# Designing a minibinder against a bacterial VOC family protein

The target is a bacterial VOC family protein, or possibly one domain of it: MFARVSHIGVVVKDMEDALNVYTDILGLDPPEHQMDIPELGFKNAMLYMGDLGIELMQTTSTDPKNEFVRFLDRHGEGVYHLCVIVDDIEAQIKSLRAKGAEVLEVPPSQTIGQKRAFVKRRSAKGVLIEMMQG

The starting binder has 70 residues: MTREEKIKKEMEEFKKILEKDYEEFKKEYKKQTGIDEDDDNDDDDNDLNPQAVFLTSAIPSFQEKLRKVP

The predicted pose of the binder on its target:
């Protein structure tokens, strides 16, 4: 069973504009962490609404095959995914698949040592759910 | 070496490790889904590109590593 919500990811067109919306207009505290990695075409900032993390994600890529470029083209700015922490990810994956959900497993890696898994949008009424082993 | 030079080296190393992890995951993705990420795919429900898998959570972990650079 899902133990708790970690964060949601929100794809935005312009990081500075989005930060103004979430801090000045919506009243959240400024982010503790921002990342700009031009080599990956990616910017990120984490804000918090209570215990819920808000991950603002901006692609700086112009490649039409880039996943976030495609998301913006099809959907505009908006919620990309929900990340939840699970107590036993192997048991959760097995349970979800036994009930017919489509799940993509992501093995531990050097950049992220916890196993993760994604429940595909069509298994969750359009919501992409990232599970991370707690 | 200055702190800035150390951070630049950490960034370059992280990028290499991320690229290696991403290439390894592309093989796993194809194995699990049968989809080559390089293929043109117009299915709106194809909602997970291997690149996005690494960008959704890898950056917070990397930011913590940067904080530890003396």

Every structure and every effect on binding described here comes from computation, and none has been measured.

## Helix 2 and its surroundings

Problem: How would F54L/F62I change the binder's engagement with the target?

Solution: Predicted engagement is about the same, so the starting design remains the parent sequence, the one on which new mutants are built. Both positions lie in the binder's second helix. F54 only grazes target S109, T111 and R116, and leucine still grazes R116. Isoleucine at 62 rests against target M35, as the phenylalanine does. In this setting, smaller hydrophobic side chains seem able to stand in for both rings.

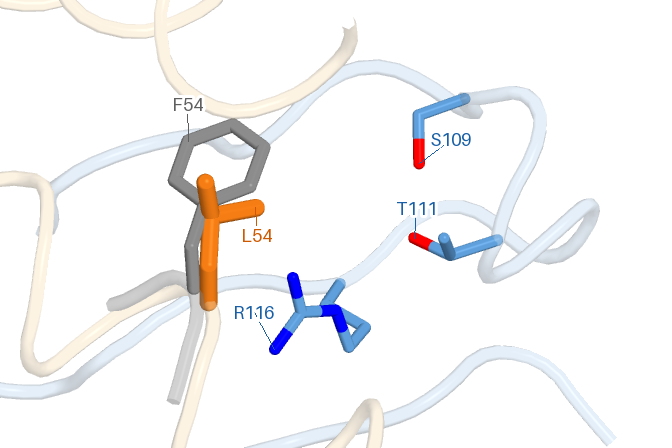
F54L is shown with target S109, T111 and R116, the old side chain in gray, the new one in orange and the target's residues in blue. Only one of the repeated predictions is pictured each time, with dashes for its possible hydrogen bonds; the text counts only contacts that most of the models share.

Problem: Is binding to the target enhanced by the F62N mutant?

Solution: No, it is computed to be essentially unaltered, and the parent sequence stays. The small, polar asparagine gives up the contact with target M35, and binder D44 loses its salt bridge to target R74. This suggests that position 62 carries little of the load.

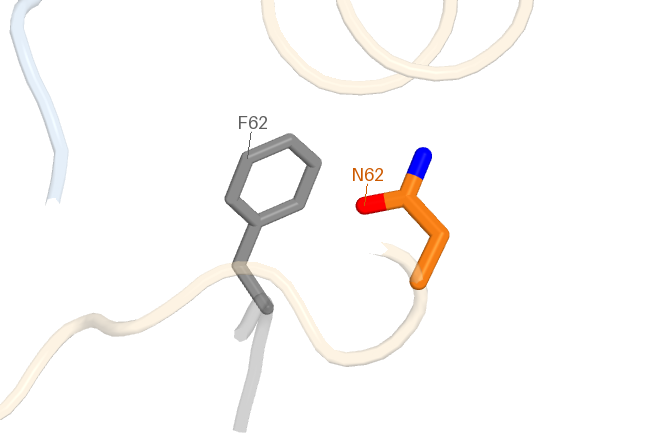
F62N is shown with the old binder laid onto the new pose and no target residue near enough to draw.

Problem: If we swap in T56L/Q63E, does the binder hold onto the target any differently?

Solution: Yes, it is predicted to hold on far better, and this mutant becomes the parent sequence. In helix 2, T56 meets target Y80 and H81. Leucine keeps these and also reaches M57 and F118, plausibly filling a largely hydrophobic pocket that the shorter, polar threonine leaves partly empty. Further along, Q63 lies against target M35, whereas glutamate hydrogen bonds to H33 and touches M46. The substitutions arrive together, so we cannot divide the credit.

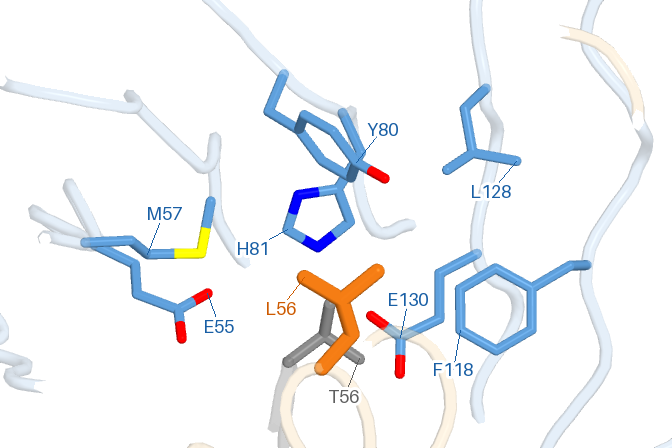
T56L is shown among target residues including M57, Y80, H81 and F118.

Problem: How does F54I/E63K stack up against the parent sequence on binding?

Solution: It falls far behind in the prediction and is dropped. In the current parent, F54 sits against target L40 and I112, but isoleucine finds no steady partner. Lysine at 63 reverses the charge and trades the hydrogen bond to target H33 for one to Y48, though it still touches H33. Either the lost ring or the reversed charge could be responsible.

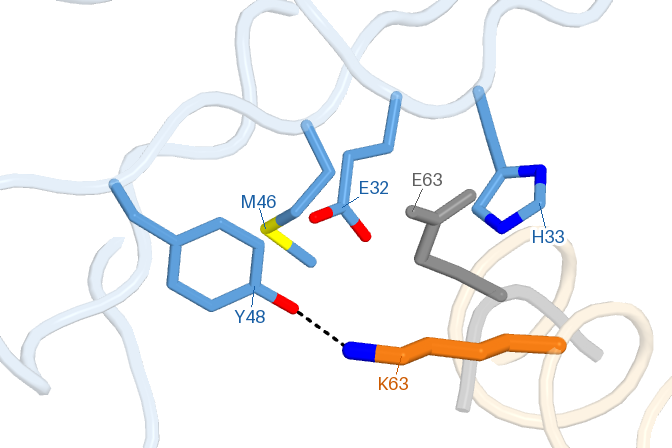
E63K is shown with target E32, H33, M46 and Y48.

Problem: What would R3Q/S57T do to the binder's engagement?

Solution: It weakens predicted engagement, and the parent sequence is kept. Near the start of helix 1, R3 forms a salt bridge with target E32, which neutral glutamine cannot replace. In helix 2, S57 touches target I112 and hydrogen bonds through its backbone to R116. Threonine retains both interactions and adds packing with R116 and F118. This pair alone cannot tell us what each substitution contributes.

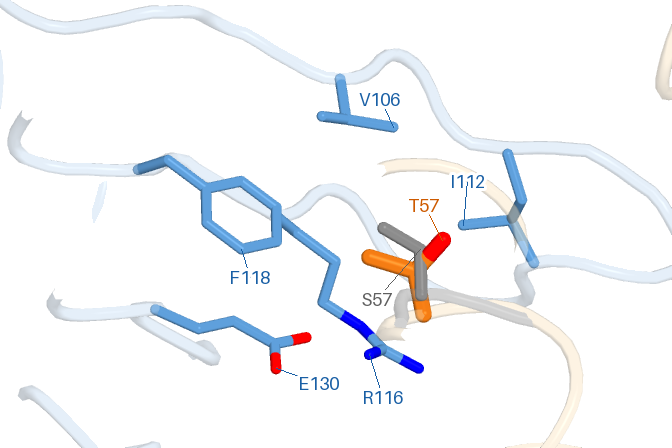
S57T, here paired with R3Q, is shown with target V106, I112, R116, F118 and E130.

Problem: Is binding enhanced by S57T on its own?

Solution: Yes, modelled binding is enhanced, and S57T joins the parent sequence. Threonine again lies against target I112, R116 and F118, although the backbone hydrogen bond to R116 is absent this time. Its extra methyl group probably fills a small gap. The comparison also points to R3Q as the liability in the previous mutant, presumably through the lost salt bridge.

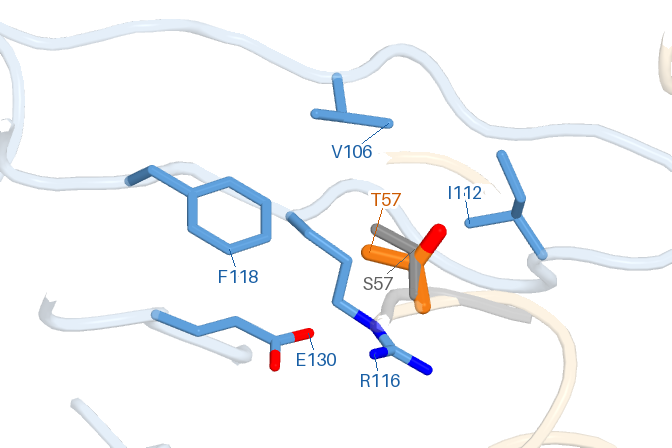
S57T alone is shown with target V106, I112, R116, F118 and E130.

## The two helices and the loop between them

Problem: With Y29L/L55W swapped in, does the binder hold on any differently?

Solution: Yes, its computed hold is far weaker, and neither substitution is kept. Position 29 in helix 1 touches target L104 as either tyrosine or leucine. In helix 2, L55 nestles against target L40 and F42, and tryptophan extends to T59 and F68 as well. More contact need not mean a better fit: the large indole may suit this patch poorly, though losing the tyrosine could also matter.

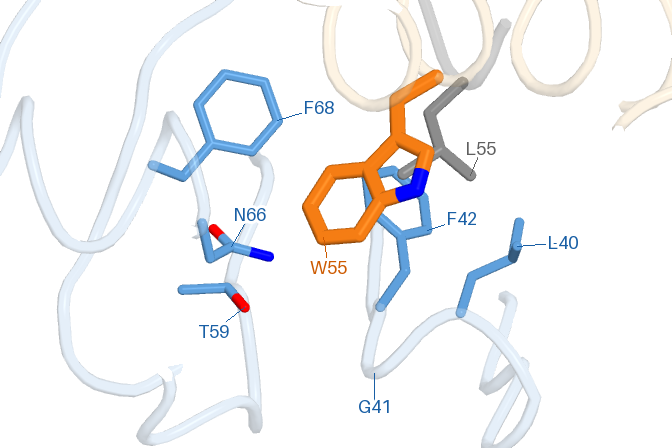
L55W is shown among target residues including L40, F42, T59 and F68.

Problem: Where does N46K/I59S stand relative to the parent sequence?

Solution: It stands far behind on predicted binding and is set aside. Loop residue N46 hydrogen bonds to target E102 and to the backbone of R121 and R122. Lysine makes no lasting contact, perhaps repelled by that basic stretch. In helix 2, I59 covers target M35, F42 and N44, while serine offers hydrogen bonds to N44 and E55 instead. A loop anchor and a hydrophobic contact vanish together, and either loss may be costly.

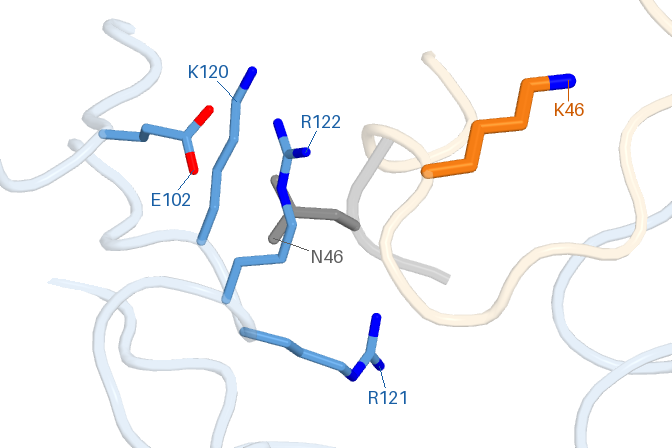
N46K is shown with target E102, K120, R121 and R122.

Problem: How would I17L/F54G alter engagement with the target?

Solution: It greatly weakens modelled engagement, so the parent sequence stands. I17 in helix 1 touches target Q110 and T111, and leucine keeps only Q110. Glycine at 54 removes the ring that lies against target L40 and I112, and its flexibility tends to destabilize helices. Chemistry makes F54G the likelier cause, but the pair does not isolate it.

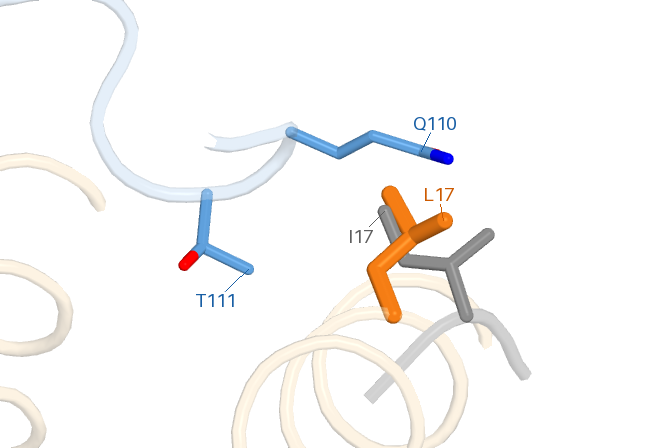
I17L is shown with target Q110 and T111.

Problem: Does the I17N/Q32I mutant enhance binding?

Solution: No, predicted binding is essentially unaltered, and the mutant is not adopted. Asparagine at 17 lets go of target Q110 and T111. Later in helix 1, Q32 hydrogen bonds to the backbone of target E105, whereas isoleucine leans on P107. Unless the two effects cancel, position 17 is tolerant, which adds to the suspicion that F54G harms the previous mutant.

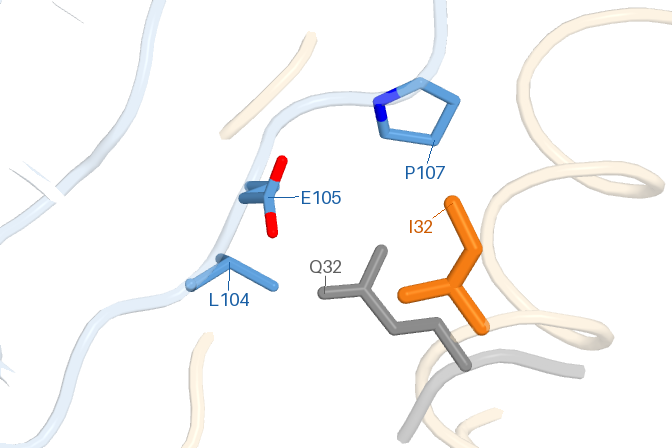
Q32I is shown with target L104, E105 and P107.

## Facing the target from H33 to Y48

Problem: If we swap in I59V, does the binder's hold change?

Solution: Yes, it is predicted to loosen, so isoleucine stays. Valine is shorter by one carbon. It still meets target M35 and F42 and picks up I37, but no longer reaches N44. Elsewhere, binder D47 loses a salt bridge to target K120. In this parent, the longer side chain appears to fill the site better.

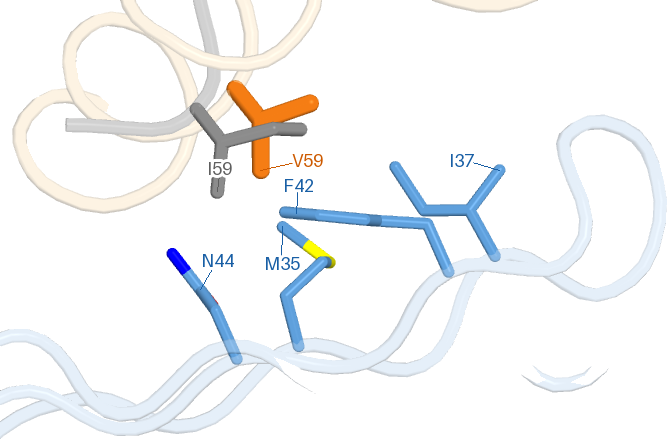
I59V is shown with target M35, I37, F42 and N44.

Problem: How does R67T compare with the parent sequence on binding?

Solution: It is computed to be far behind and is discarded. Near the end of helix 2, R67 lies against the ring of target Y48, while the short threonine has no stable contact. The salt bridge from binder R3 to target E32 also goes, as does the contact between binder F14 and target M35. Arginine's long reach may help seat this end of both helices.

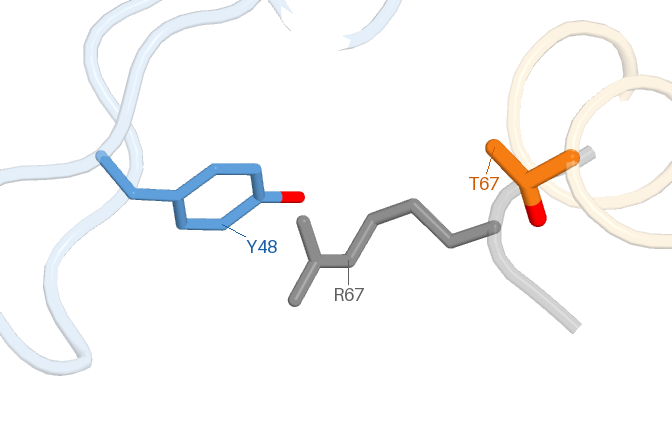
R67T is shown with target Y48.

Problem: What change in engagement would K15N/L55I bring?

Solution: Expected engagement weakens, and the parent sequence is unchanged. K15 in helix 1 only brushes target D36, and asparagine has no steady partner. Isoleucine at 55 keeps target L40 and F42 and adds F68, so the contacts at these positions do not readily explain the decline. Isoleucine branches closer to the backbone than leucine and may sit less comfortably, but K15N cannot be excluded.

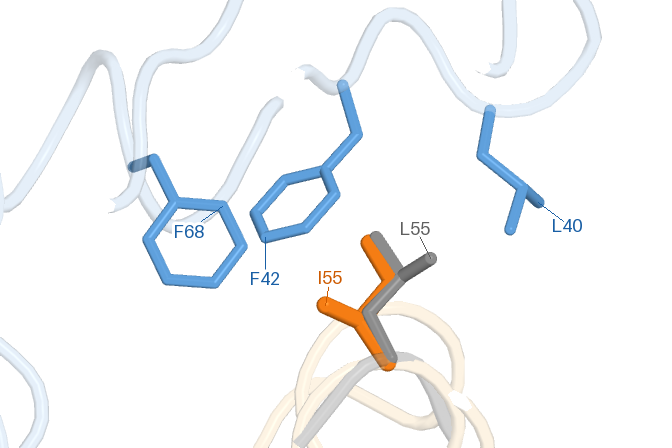
L55I is shown with target L40, F42 and F68.

Problem: Is binding to the target improved by M11E?

Solution: No, it is essentially the same in the prediction, and methionine is retained. M11 in helix 1 touches target H33. Glutamate keeps that contact, adds a hydrogen bond to it and reaches M35. The cost of stripping water from a carboxylate may offset those gains.

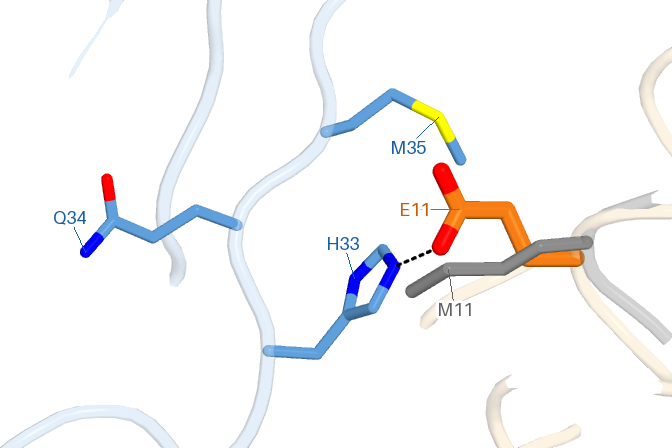
M11E is shown with target H33, Q34 and M35.

## The start and middle of helix 2

Problem: Does the binder hold on any differently once we introduce T57Q?

Solution: Yes, its modelled hold is far poorer, so threonine stays. Glutamine keeps target I112 and R116, leaves F118, and stretches to M132 and E130, hydrogen bonding to the latter. Since threonine outperforms both serine and glutamine, the site seems to favor a compact, branched side chain, and a new hydrogen bond apparently cannot make up for a poorer fit.

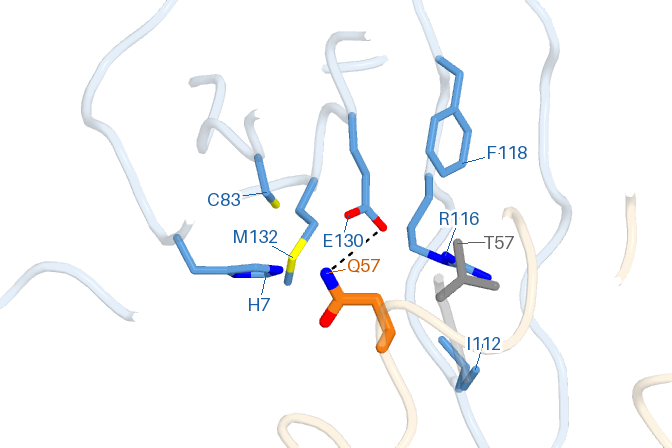
T57Q is shown among target residues including I112, R116, F118, E130 and M132.

Problem: How does I7W/A52L fare against the parent sequence?

Solution: Its predicted binding is far behind, and it is not carried forward. I7 in helix 1 skims target E32, while tryptophan settles against H33 and M35. A52 in helix 2 sits against target E67 and F68, and leucine adds Y80. Both side chains gain contacts, which leaves the result unexplained. One possibility is that extra bulk at either site shifts the seating of the helices.

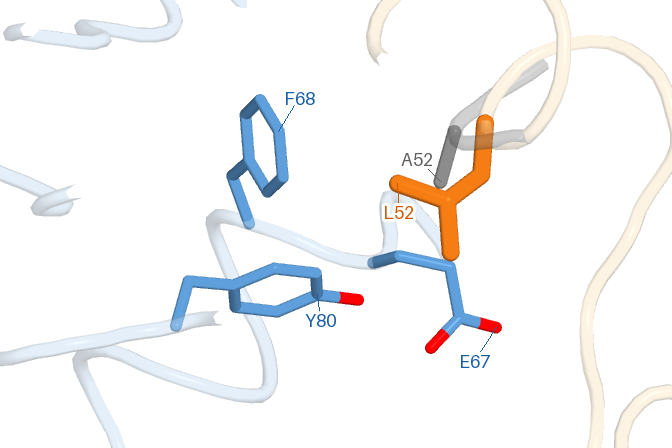
A52L is shown with target E67, F68 and Y80.

Problem: How would Q51K/S61T affect the binder's engagement?

Solution: It strengthens predicted engagement, and this mutant becomes the parent sequence. Lysine at 51 gives up glutamine's hydrogen bond to target N66 and only brushes the surface. Threonine at 61 preserves serine's hydrogen bond to the backbone of target I112, adds packing with that residue and hydrogen bonds to R116. The contacts make S61T the more plausible source of the gain, though it is not tested alone.

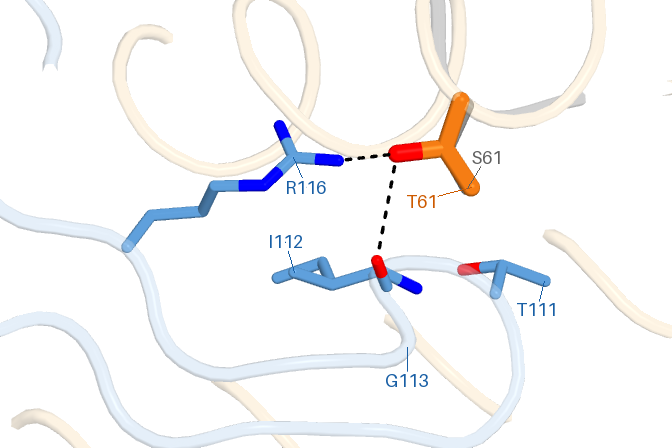
S61T is shown with target T111, I112, G113 and R116.

Problem: Is binding enhanced by the L55F/T61M mutant?

Solution: No, computed binding is diminished, and both substitutions are left out. Phenylalanine at 55 meets target L40 and F42 just as leucine does. Methionine at 61 has no hydroxyl, loses the hydrogen bonds to target I112 and R116, and makes only glancing contact. That loss is a reasonable explanation, but the ring may contribute too, since neighboring binder F54 loses touch with target L40.

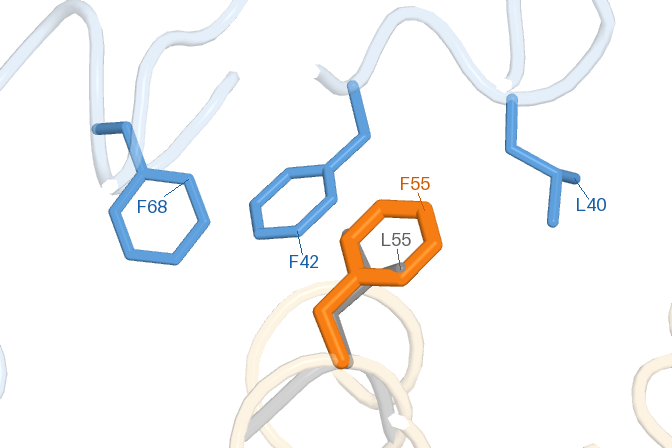
L55F is shown with target L40, F42 and F68.

Problem: If we swap in N49S/I59V, is the hold on the target any different?

Solution: Not really; the predicted hold is about the same, and the parent sequence remains. Loop residue N49 rests against target E67, while serine hydrogen bonds to it through both side chain and backbone. Valine at 59 keeps target F42 and N44 but loses M35 and I37. Because I59V alone is unfavorable in an earlier parent, serine may be compensating, or this parent may simply tolerate valine better.

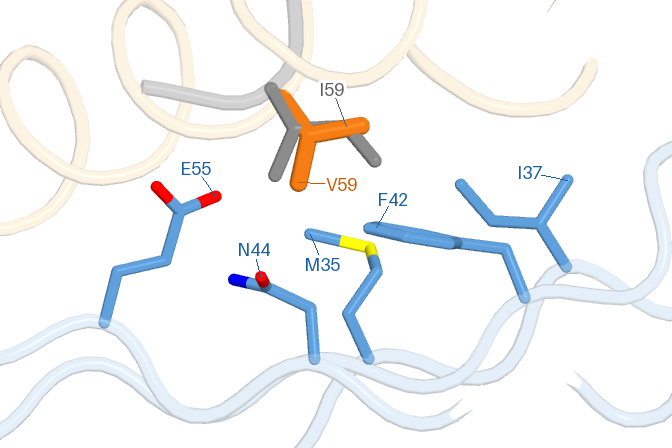
I59V, here paired with N49S, is shown with target M35, I37, F42, N44 and E55.

## The interface as a whole

The best design carries T56L/Q63E, S57T and Q51K/S61T. It is predicted to bind far better than the starting design, and its interface is modelled with confidence.

Its sequence is: MTREEKIKKEMEEFKKILEKDYEEFKKEYKKQTGIDEDDDNDDDDNDLNPKAVFLLTAIPTFEEKLRKVP

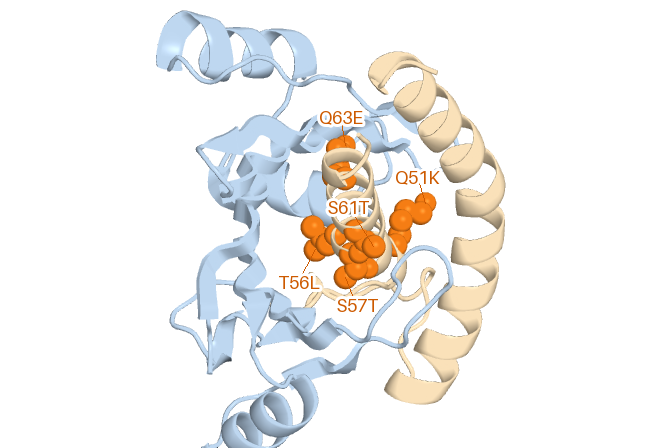
The final complex is shown with the target in pale blue, the binder in pale orange and the side chains that differ from the start as orange spheres.

The predictions favor a binder whose second helix presents closely fitted hydrophobic side chains. Leucine at 56 occupies the pocket of target M57, F68, Y80, H81 and F118. Phenylalanine at 54 spans target L40 and I112, leucine at 55 covers L40 and F42, and isoleucine at 59 meets M35, I37, F42 and N44. Beside target I112 and R116, compact threonines are favored at 57 and 61.

Around that core, the predictions favor charged anchors: binder R3 with target E32, binder E63 with target H33, and binder R67 with target Y48 and D51. Binder positions 11, 17 and 62 appear more forgiving.

They disfavor glutamine at 57, a short residue at 67, loss of the charge at 3 and, less consistently, a smaller residue at 59. On the evidence of paired substitutions only, they also argue against glycine or isoleucine at 54, lysine at 46 or 63, methionine at 61, and extra bulk at 7, 52 or 55. Matching the size and shape of each site appears to count for more than adding contacts.